Shaping a nanobody against a bacterial ArsR-type protein

The starting design is a 118-residue nanobody (VHH) placed against a bacterial HTH ArsR-type domain-containing protein.

Target sequence: MPRQPQSPEPDEIELGAVLSALADPHRRRVVRALVHDVDASERSCTSFGLDLSKSTRSHHFKVLREAGLVRQVDRGNRSGVTLRRQDLDARFPGLLALIGDEDGD

Starting nanobody: EVQLQESGGGLVQAGGSLRLSCAASGSTFSTSFMGWYRQAPGKQREVVAVISSRGSTLYVDSVKGRFTISRDNAKNTVYLQMNSLKPEDTAVYYCNVVGGEYGPAGEWGKGTLVTVSS

This is the structural model for those sequences.
Amino acid sequence: MPRQPQSPEPDEIELGAVLSALADPHRRRVVRALVHDVDASERSCTSFGLDLSKSTRSHHFKVLREAGLVRQVDRGNRSGVTLRRQDLDARFPGLLALIGDEDGD
Amino acid sequence: EVQLQESGGGLVQAGGSLRLSCAASGSTFSTSFMGWYRQAPGKQREVVAVISSRGSTLYVDSVKGRFTISRDNAKNTVYLQMNSLKPEDTAVYYCNVVGGEYGPAGEWGKGTLVTVSS
Repeated sequence: MPRQPQSPEPDEIELGAVLSALADPHRRRVVRALVHDVDASERSCTSFGLDLSKSTRSHHFKVLREAGLVRQVDRGNRSGVTLRRQDLDARFPGLLALIGDEDGD
Repeated sequence: EVQLQESGGGLVQAGGSLRLSCAASGSTFSTSFMGWYRQAPGKQREVVAVISSRGSTLYVDSVKGRFTISRDNAKNTVYLQMNSLKPEDTAVYYCNVVGGEYGPAGEWGKGTLVTVSS
């Protein structure tokens, strides 16, 4: 297993991979919620209203992490999630505005 | 099911322009993100431009300032205006729905070939 986890460096983030990660409505809900929180507050992985098993939820955050959309922080008794906003804005100007523009219901 | 038909490709000299069209049928086009993709010979298909259901746009760096994606929801059509074309833009261009609940296989159209000569 590689020493570094499955998160791309900022210059390795690929737009196609980001869009593929956003194909799932649960992952879109997570990312859109993070985009709308412009204070970049860390949120618990359980705070997004996903009615999913722990293993399914963990899978979704793994996909988001590997695409370069989010960073997870281990807080011991829970995982915190933040959007990689600065990296994404630098790499793809306009991407986060586009994600936030989707009609998320 | 979503059926996509790309058109407007052709042979053009460097510096020239083409306008691609993508007609979509039988779908929730007006609520979908749409994208243009391209695949050069021996390369992976890559995203070129994306347009949200509300008209916000995003482009990869290599085409920014030269390509413009647009949509006409009344006609269920997405367009790609390509200006200042370069030989490296040579590829088969595809449109598709971006993200969402759409099925996987069979949603790509045949594409439309753009060849840019030097």

Residues are numbered sequentially along each chain, without an antibody numbering scheme. All structures and binding effects here are computed, and only experiments could confirm them.

The nanobody sits against a group of helical leucines. Its F33 (CDR1), V50 and S56 (CDR2) rest on target L98, with F33 also reaching target E102. Framework V47 covers target L15 and L19, CDR2's L58 meets target L15 and L95, and CDR3's V98 meets target L19. The binder's S52 and S56 hydrogen-bond to target D101, and its R54 bonds to that residue's backbone.

Each step makes substitutions in the nanobody and is compared with the parent sequence, the best design up to that point.

Step 1. What does V50->S/G100->R do, in CDR2 and CDR3? Prediction: The variant is less likely to bind, by the model. In the parent, V50 lies against target L98, while G100 only grazes target L22, A23 and R28. The variant cannot be placed reliably. Serine may give up a hydrophobic contact, and arginine may be repelled by target R28, but their effects cannot be separated. The parent stays.

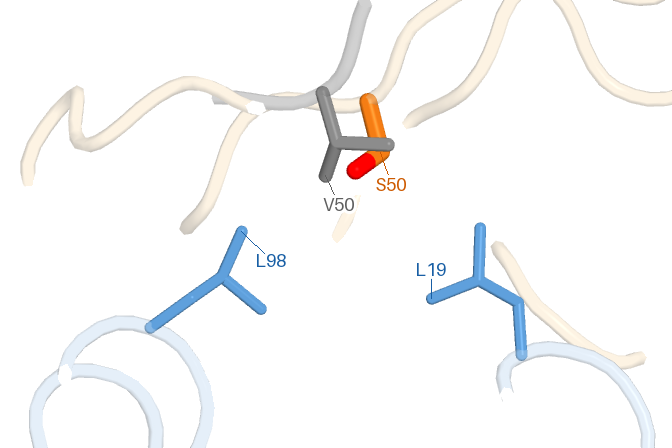
V50->S near target L19 and L98, with the old side chain gray, the new one orange and target residues blue. These views use one predicted model apiece and draw its polar contacts as dashes; the discussion ignores those that don't recur across predictions.

Step 2. How does the charge reversal E101->R in CDR3 fare? Prediction: No real change is expected, and the parent stands. The glutamate hardly reaches target A23, whereas arginine lies against target R28, adding contact but pairing like charges. Binder D61 and K64 also come near like charges, target E14 and R91 respectively, and binder S56 loses its hydrogen bond to target D101. The contacts do not explain why this costs so little.

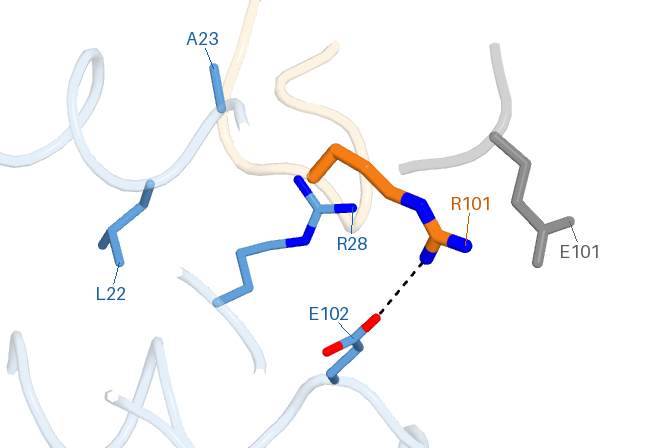
E101->R with target L22, A23, R28 and E102, the old binder overlaid on the new pose.

Step 3. What follows from F33->V in CDR1? Prediction: The design is about as likely to bind as before. Phenylalanine covers target L98 and E102, while the shorter valine just brushes E102. The pose shifts: binder R54 and S56 give up contacts with target D101, and binder Y102 settles against target I99, which may compensate. The substitution is not kept.

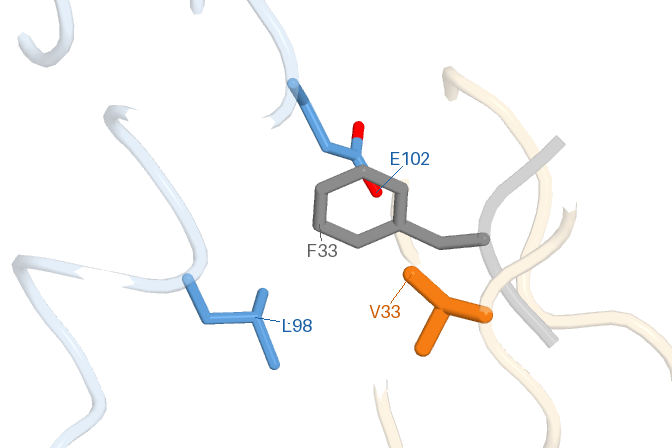
F33->V beside target L98 and E102.

Step 4. What about G99->F/G100->Y in CDR3? Prediction: This pair is expected to help, and it becomes the parent sequence. G99 scarcely meets target A23, but F99 lies against target L19, L22 and R28. Position 100 stays peripheral, with tyrosine only skimming target A23. A ring covering exposed leucines is a plausible source of the gain, though the two substitutions are not tested separately here.

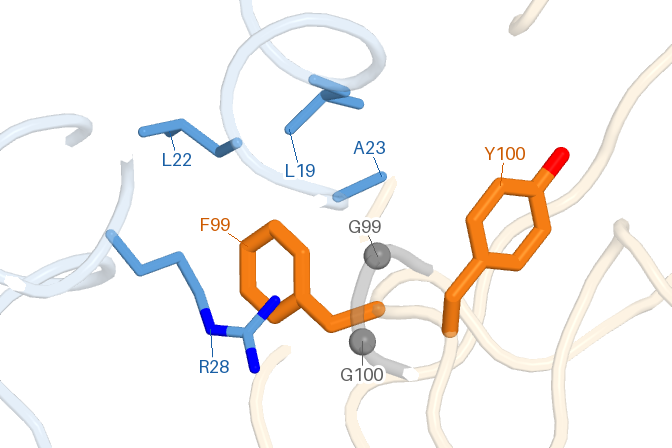
G99->F/G100->Y with target L19, L22, A23 and R28.

Step 5. How does L58->R/Y59->W in CDR2 turn out? Prediction: The result is a large predicted loss, and the pair is dropped. L58 sits against target L15 and L95, while Y59 has no consistent contact. After the change, no dependable binding position emerges. Burying a charge among leucines is probably costly, but the bulky tryptophan could contribute too.

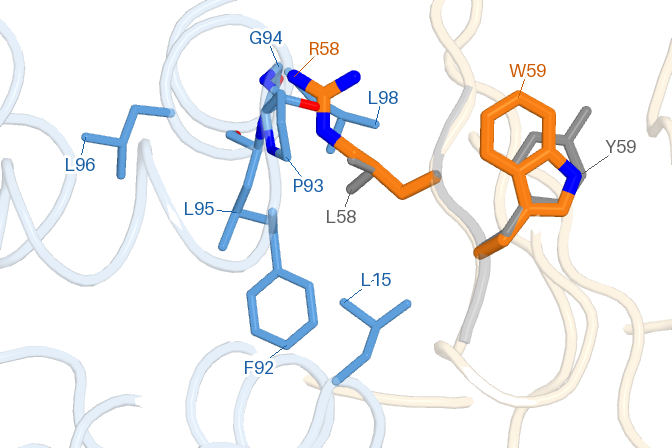
L58->R/Y59->W overlaid on the earlier design's pose, near target L15, F92, L95 and L98.

Step 6. What does L58->M do at the same CDR2 site? Prediction: It is expected to hurt, so leucine stays. Methionine is also hydrophobic and reaches the same target residues, L15 and L95. The contacts leave the loss unexplained, although an unbranched, flexible chain might fit this surface less snugly.

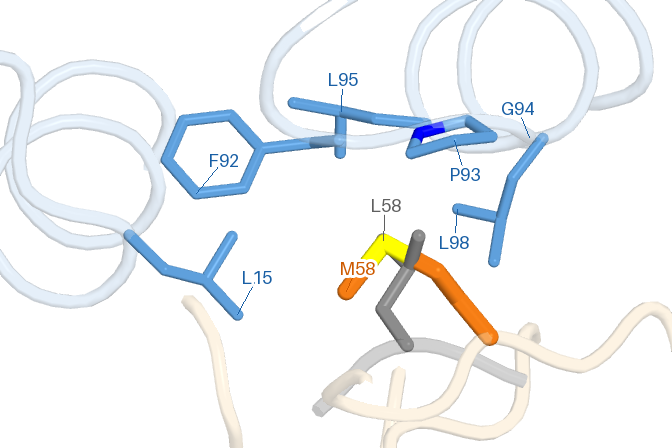
L58->M among target L15, F92, L95 and L98.

Step 7. What is the effect of F33->R in CDR1? Prediction: The variant is far less likely to bind, by the model. In the current parent, F33 rests on target L98 and D101; with arginine, the model finds no convincing arrangement of the complex. Although the target has acidic residues nearby, the position seems to need a nonpolar group next to target L98. The parent is unchanged.

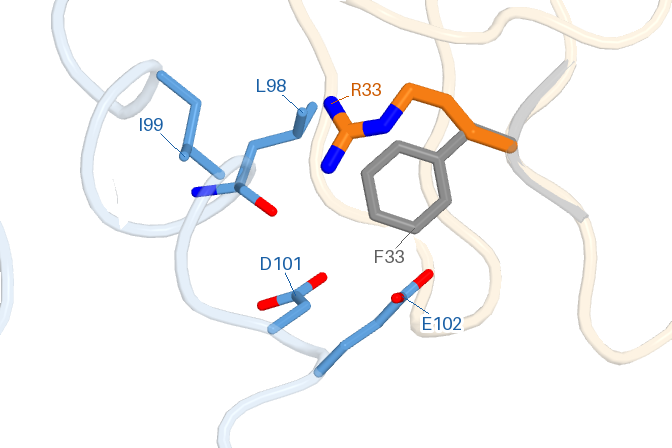
F33->R overlaid on the earlier design's pose, with target L98, I99, D101 and E102.

Step 8. How does F33->W compare with the parent? Prediction: The modelled effect is neutral, and F33 is retained. Tryptophan keeps the contact with target L98 and exchanges target D101 for I99, while binder S52 loses its hydrogen bond to D101. Together with the valine result, this suggests that the site accepts hydrophobic side chains of quite different sizes.

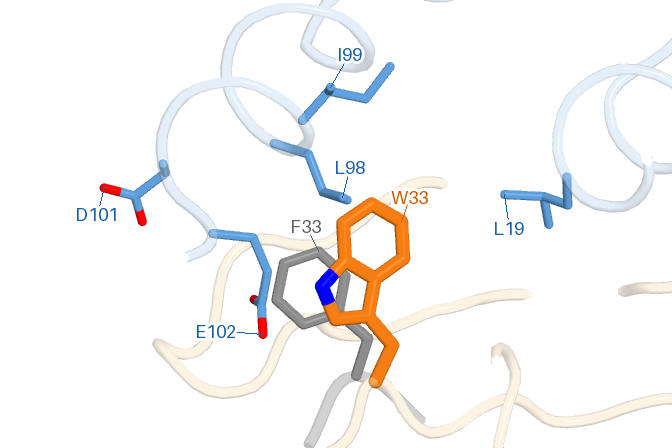
F33->W near target L19, L98, I99, D101 and E102.

Step 9. What comes of S56->Y in CDR2? Prediction: Little difference is expected. In this parent, serine only lightly touches target L98 and D101, and tyrosine is similarly loose against target A97 and L98. Binder L58 picks up target F92, but the new ring itself seems to find little to cover. It is not carried forward.

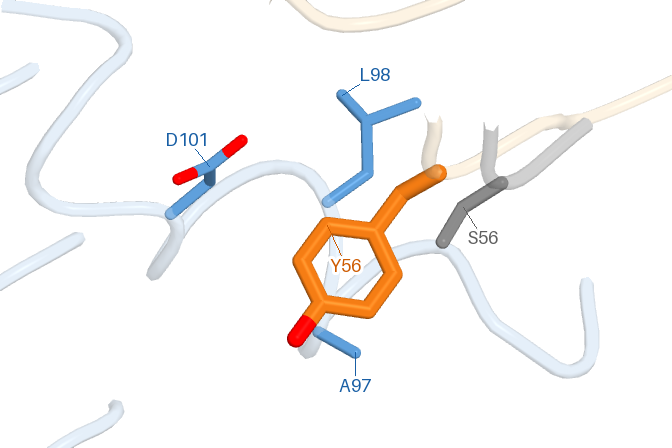
S56->Y beside target A97, L98 and D101.

Step 10. How does L58->Y/Y100->G, spanning CDR2 and CDR3, fare? Prediction: The pair brings a predicted gain and becomes the parent sequence. Y58 keeps leucine's contacts with target L15 and L95 and extends to F92, G94 and L98. The restored G100 only grazes target A23 and R28, and binder D61 loses a salt bridge with target R91. Broader hydrophobic coverage at 58 may outweigh that loss, though the return to glycine could also matter.

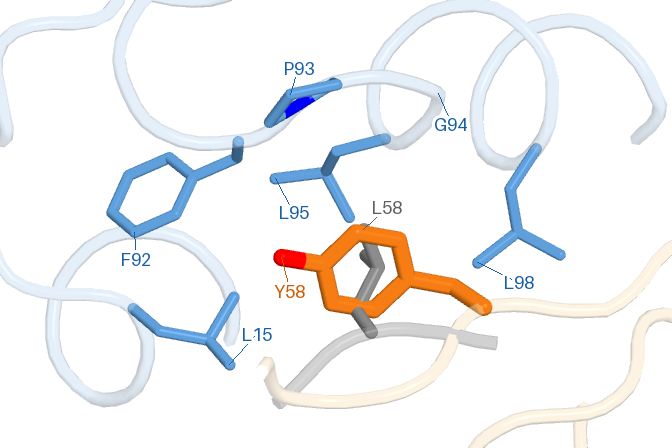
L58->Y among target L15, F92, G94, L95 and L98.

Step 11. What happens with Y58->H in CDR2? Prediction: It is expected to hurt badly, so tyrosine stays. Histidine holds on to target L15, F92 and L95 but no longer reaches G94 or L98. Binder V50 also leaves target L98, and binder S52 and S56 lose interactions with target D101. The salt bridge from binder D61 to target R91 returns, evidently without compensating. The more polar ring probably suits this hydrophobic patch poorly.

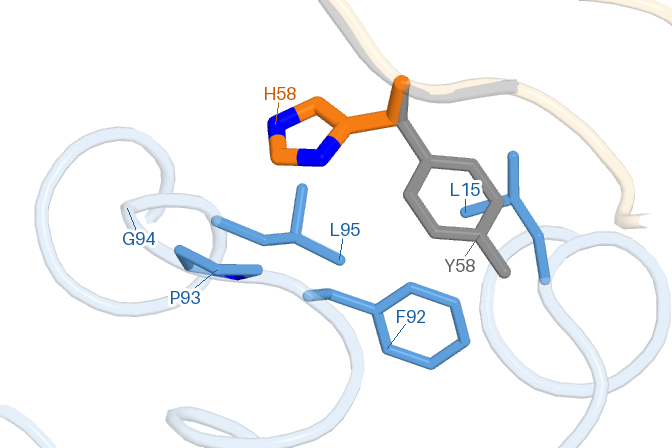
Y58->H with target L15, F92, G94 and L95, the old binder overlaid on the new pose.

Step 12. What does G103->W do in CDR3? Prediction: The nanobody is more likely to bind, by the model, and the variant becomes the parent sequence. Glycine makes no lasting contact, whereas tryptophan lies against target A23. Alanine's small side chain leaves room for a broad ring to approach the helix, which may explain the benefit.

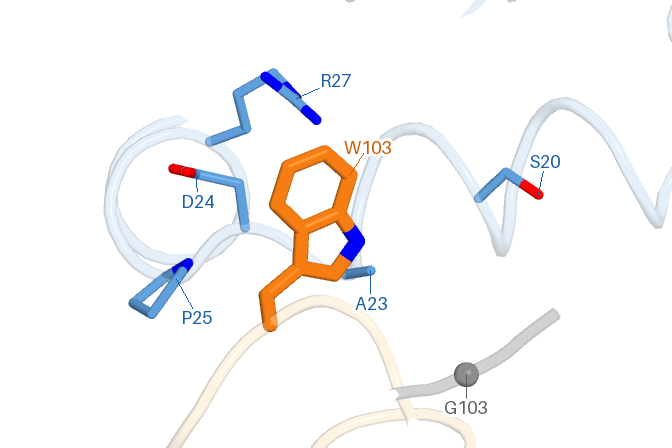
G103->W near target S20, A23, D24, P25 and R27, the old binder overlaid on the new pose.

Step 13. What is the effect of Y58->V in CDR2? Prediction: Valine gives a predicted gain and enters the parent sequence. Though smaller, it meets the same target residues as tyrosine: L15, F92, G94, L95 and L98. Meanwhile binder F33 gains contact with target D101, binder S52 with target L98, and binder S56 with target A97. A compact hydrophobic side chain may let the surrounding surface seat more closely.

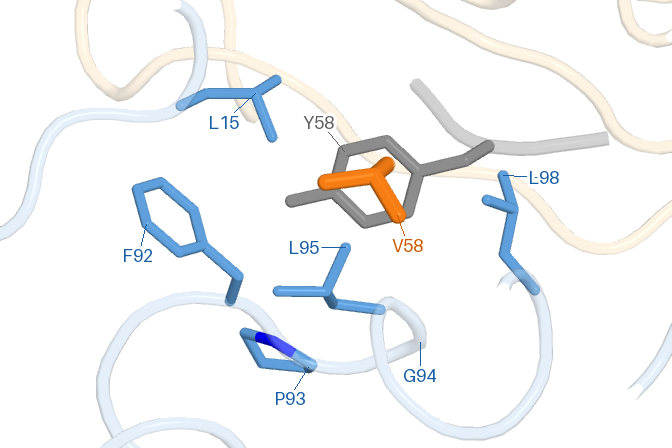
Y58->V among target L15, F92, G94, L95 and L98.

Step 14. How does S52->T/Y59->R in CDR2 turn out? Prediction: Binding is much less likely, by the model, and the parent stays. T52 still touches target L98 but lacks serine's contact and hydrogen bond with target D101. Binder S56 loses its own bond to D101, along with its contacts to target A97 and L98. R59, like the tyrosine, only brushes target L15 and F92. Threonine's extra methyl may disturb the loop, but neither substitution is tested alone.

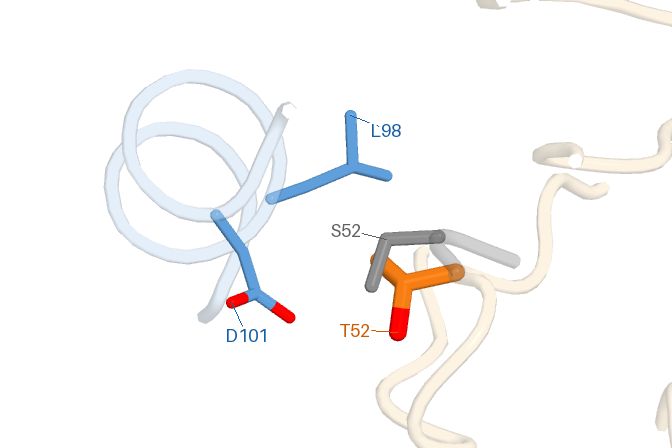
S52->T beside target L98 and D101.

Step 15. What about Y59->N/F99->W, in CDR2 and CDR3? Prediction: The expected outcome matches the parent's, so neither is kept. Position 59 remains at the fringe of target L15 and F92. W99 preserves phenylalanine's contacts with target L19, L22 and R28, adds A23, and hydrogen-bonds to the backbone of L19. Those additions bring no net predicted benefit in this pair, perhaps because phenylalanine already covers the patch well.

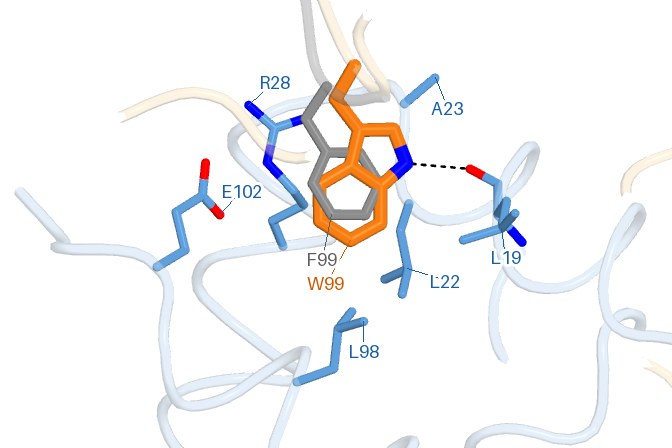
F99->W with target L19, L22, A23 and R28.

Step 16. What does S56->H/W103->L do, in CDR2 and CDR3? Prediction: The model sees roughly no change. Histidine reproduces serine's contacts with target A97 and L98 and its hydrogen bond to target D101. L103 does not maintain tryptophan's contact with target A23, while binder V98 gains one with target L19. These changes may offset each other, and the parent stands.

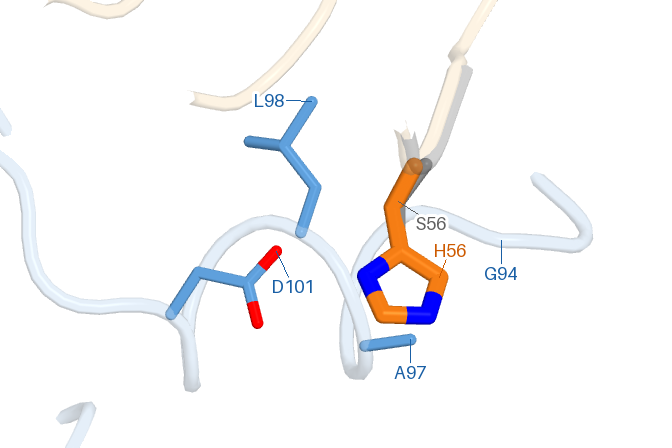
S56->H near target G94, A97, L98 and D101.

Step 17. How does S56->R fare in CDR2? Prediction: Neither a gain nor a loss is expected. Arginine keeps the contacts with target A97 and L98 and replaces serine's hydrogen bond to target D101 with a salt bridge. Binder F33 reaches target D103, binder S53 bonds to the backbone of target E102, and binder V98 meets target L19, while binder V58 leaves target G94. An exposed salt bridge competes with water, which may limit its value. Serine stays.

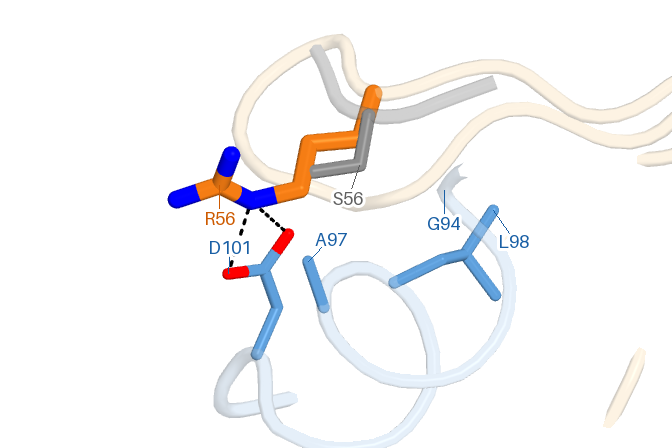
S56->R near target G94, A97, L98 and D101.

Step 18. What follows from T57->V in CDR2? Prediction: The variant is about as likely to bind as the parent, and is not adopted. Threonine and valine are similar in shape, and both only skim target P93 and G94. Neighbouring binder V58 loses contact with target G94 and L98, with no evident predicted cost.

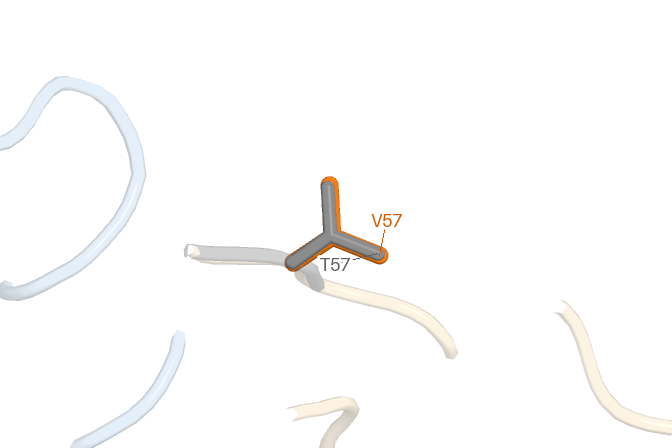
T57->V, with no target residue close enough to be drawn.

The best design overall comes from step 13 and differs from the start by L58->V/G99->F/G103->W. By the model, it is far more likely to bind than the starting nanobody, and its interface is predicted with confidence.

Final nanobody: EVQLQESGGGLVQAGGSLRLSCAASGSTFSTSFMGWYRQAPGKQREVVAVISSRGSTVYVDSVKGRFTISRDNAKNTVYLQMNSLKPEDTAVYYCNVVFGEYWPAGEWGKGTLVTVSS

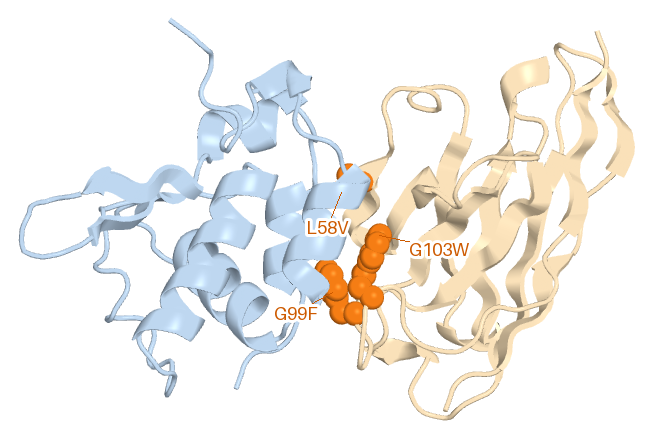
The whole final complex, with the target pale blue, the binder pale orange and side chains that differ from the start as orange spheres.

What does this target want from a binder? The predictions favor hydrophobic coverage of its helical leucines, bordered by polar contacts. Binder position 58 faces target L15, F92, G94, L95 and L98 and does best with compact valine; tyrosine is workable, while methionine and especially histidine are disfavored. Binder V47 and V60 also cover target L15, and F33 and V50 cover target L98. Position 33 tolerates hydrophobic residues of several sizes, but not arginine.

In CDR3, the predictions favor an aromatic ring at 99 against target L19, L22 and R28, and tryptophan at 103 over target A23, although leucine there is tolerated alongside H56. At the polar edge, binder S52 and S56 hydrogen-bond to target D101, and binder D61 pairs with target R91. Position 56 accepts varied side chains without predicted gain, whereas serine is the safer choice at 52.

The model argues for avoiding charged or strongly polar groups against the leucine patch, and for keeping the contacts around target D101 and L98 from loosening together. An extra hydrogen bond or salt bridge is not, by itself, a reason to expect better binding.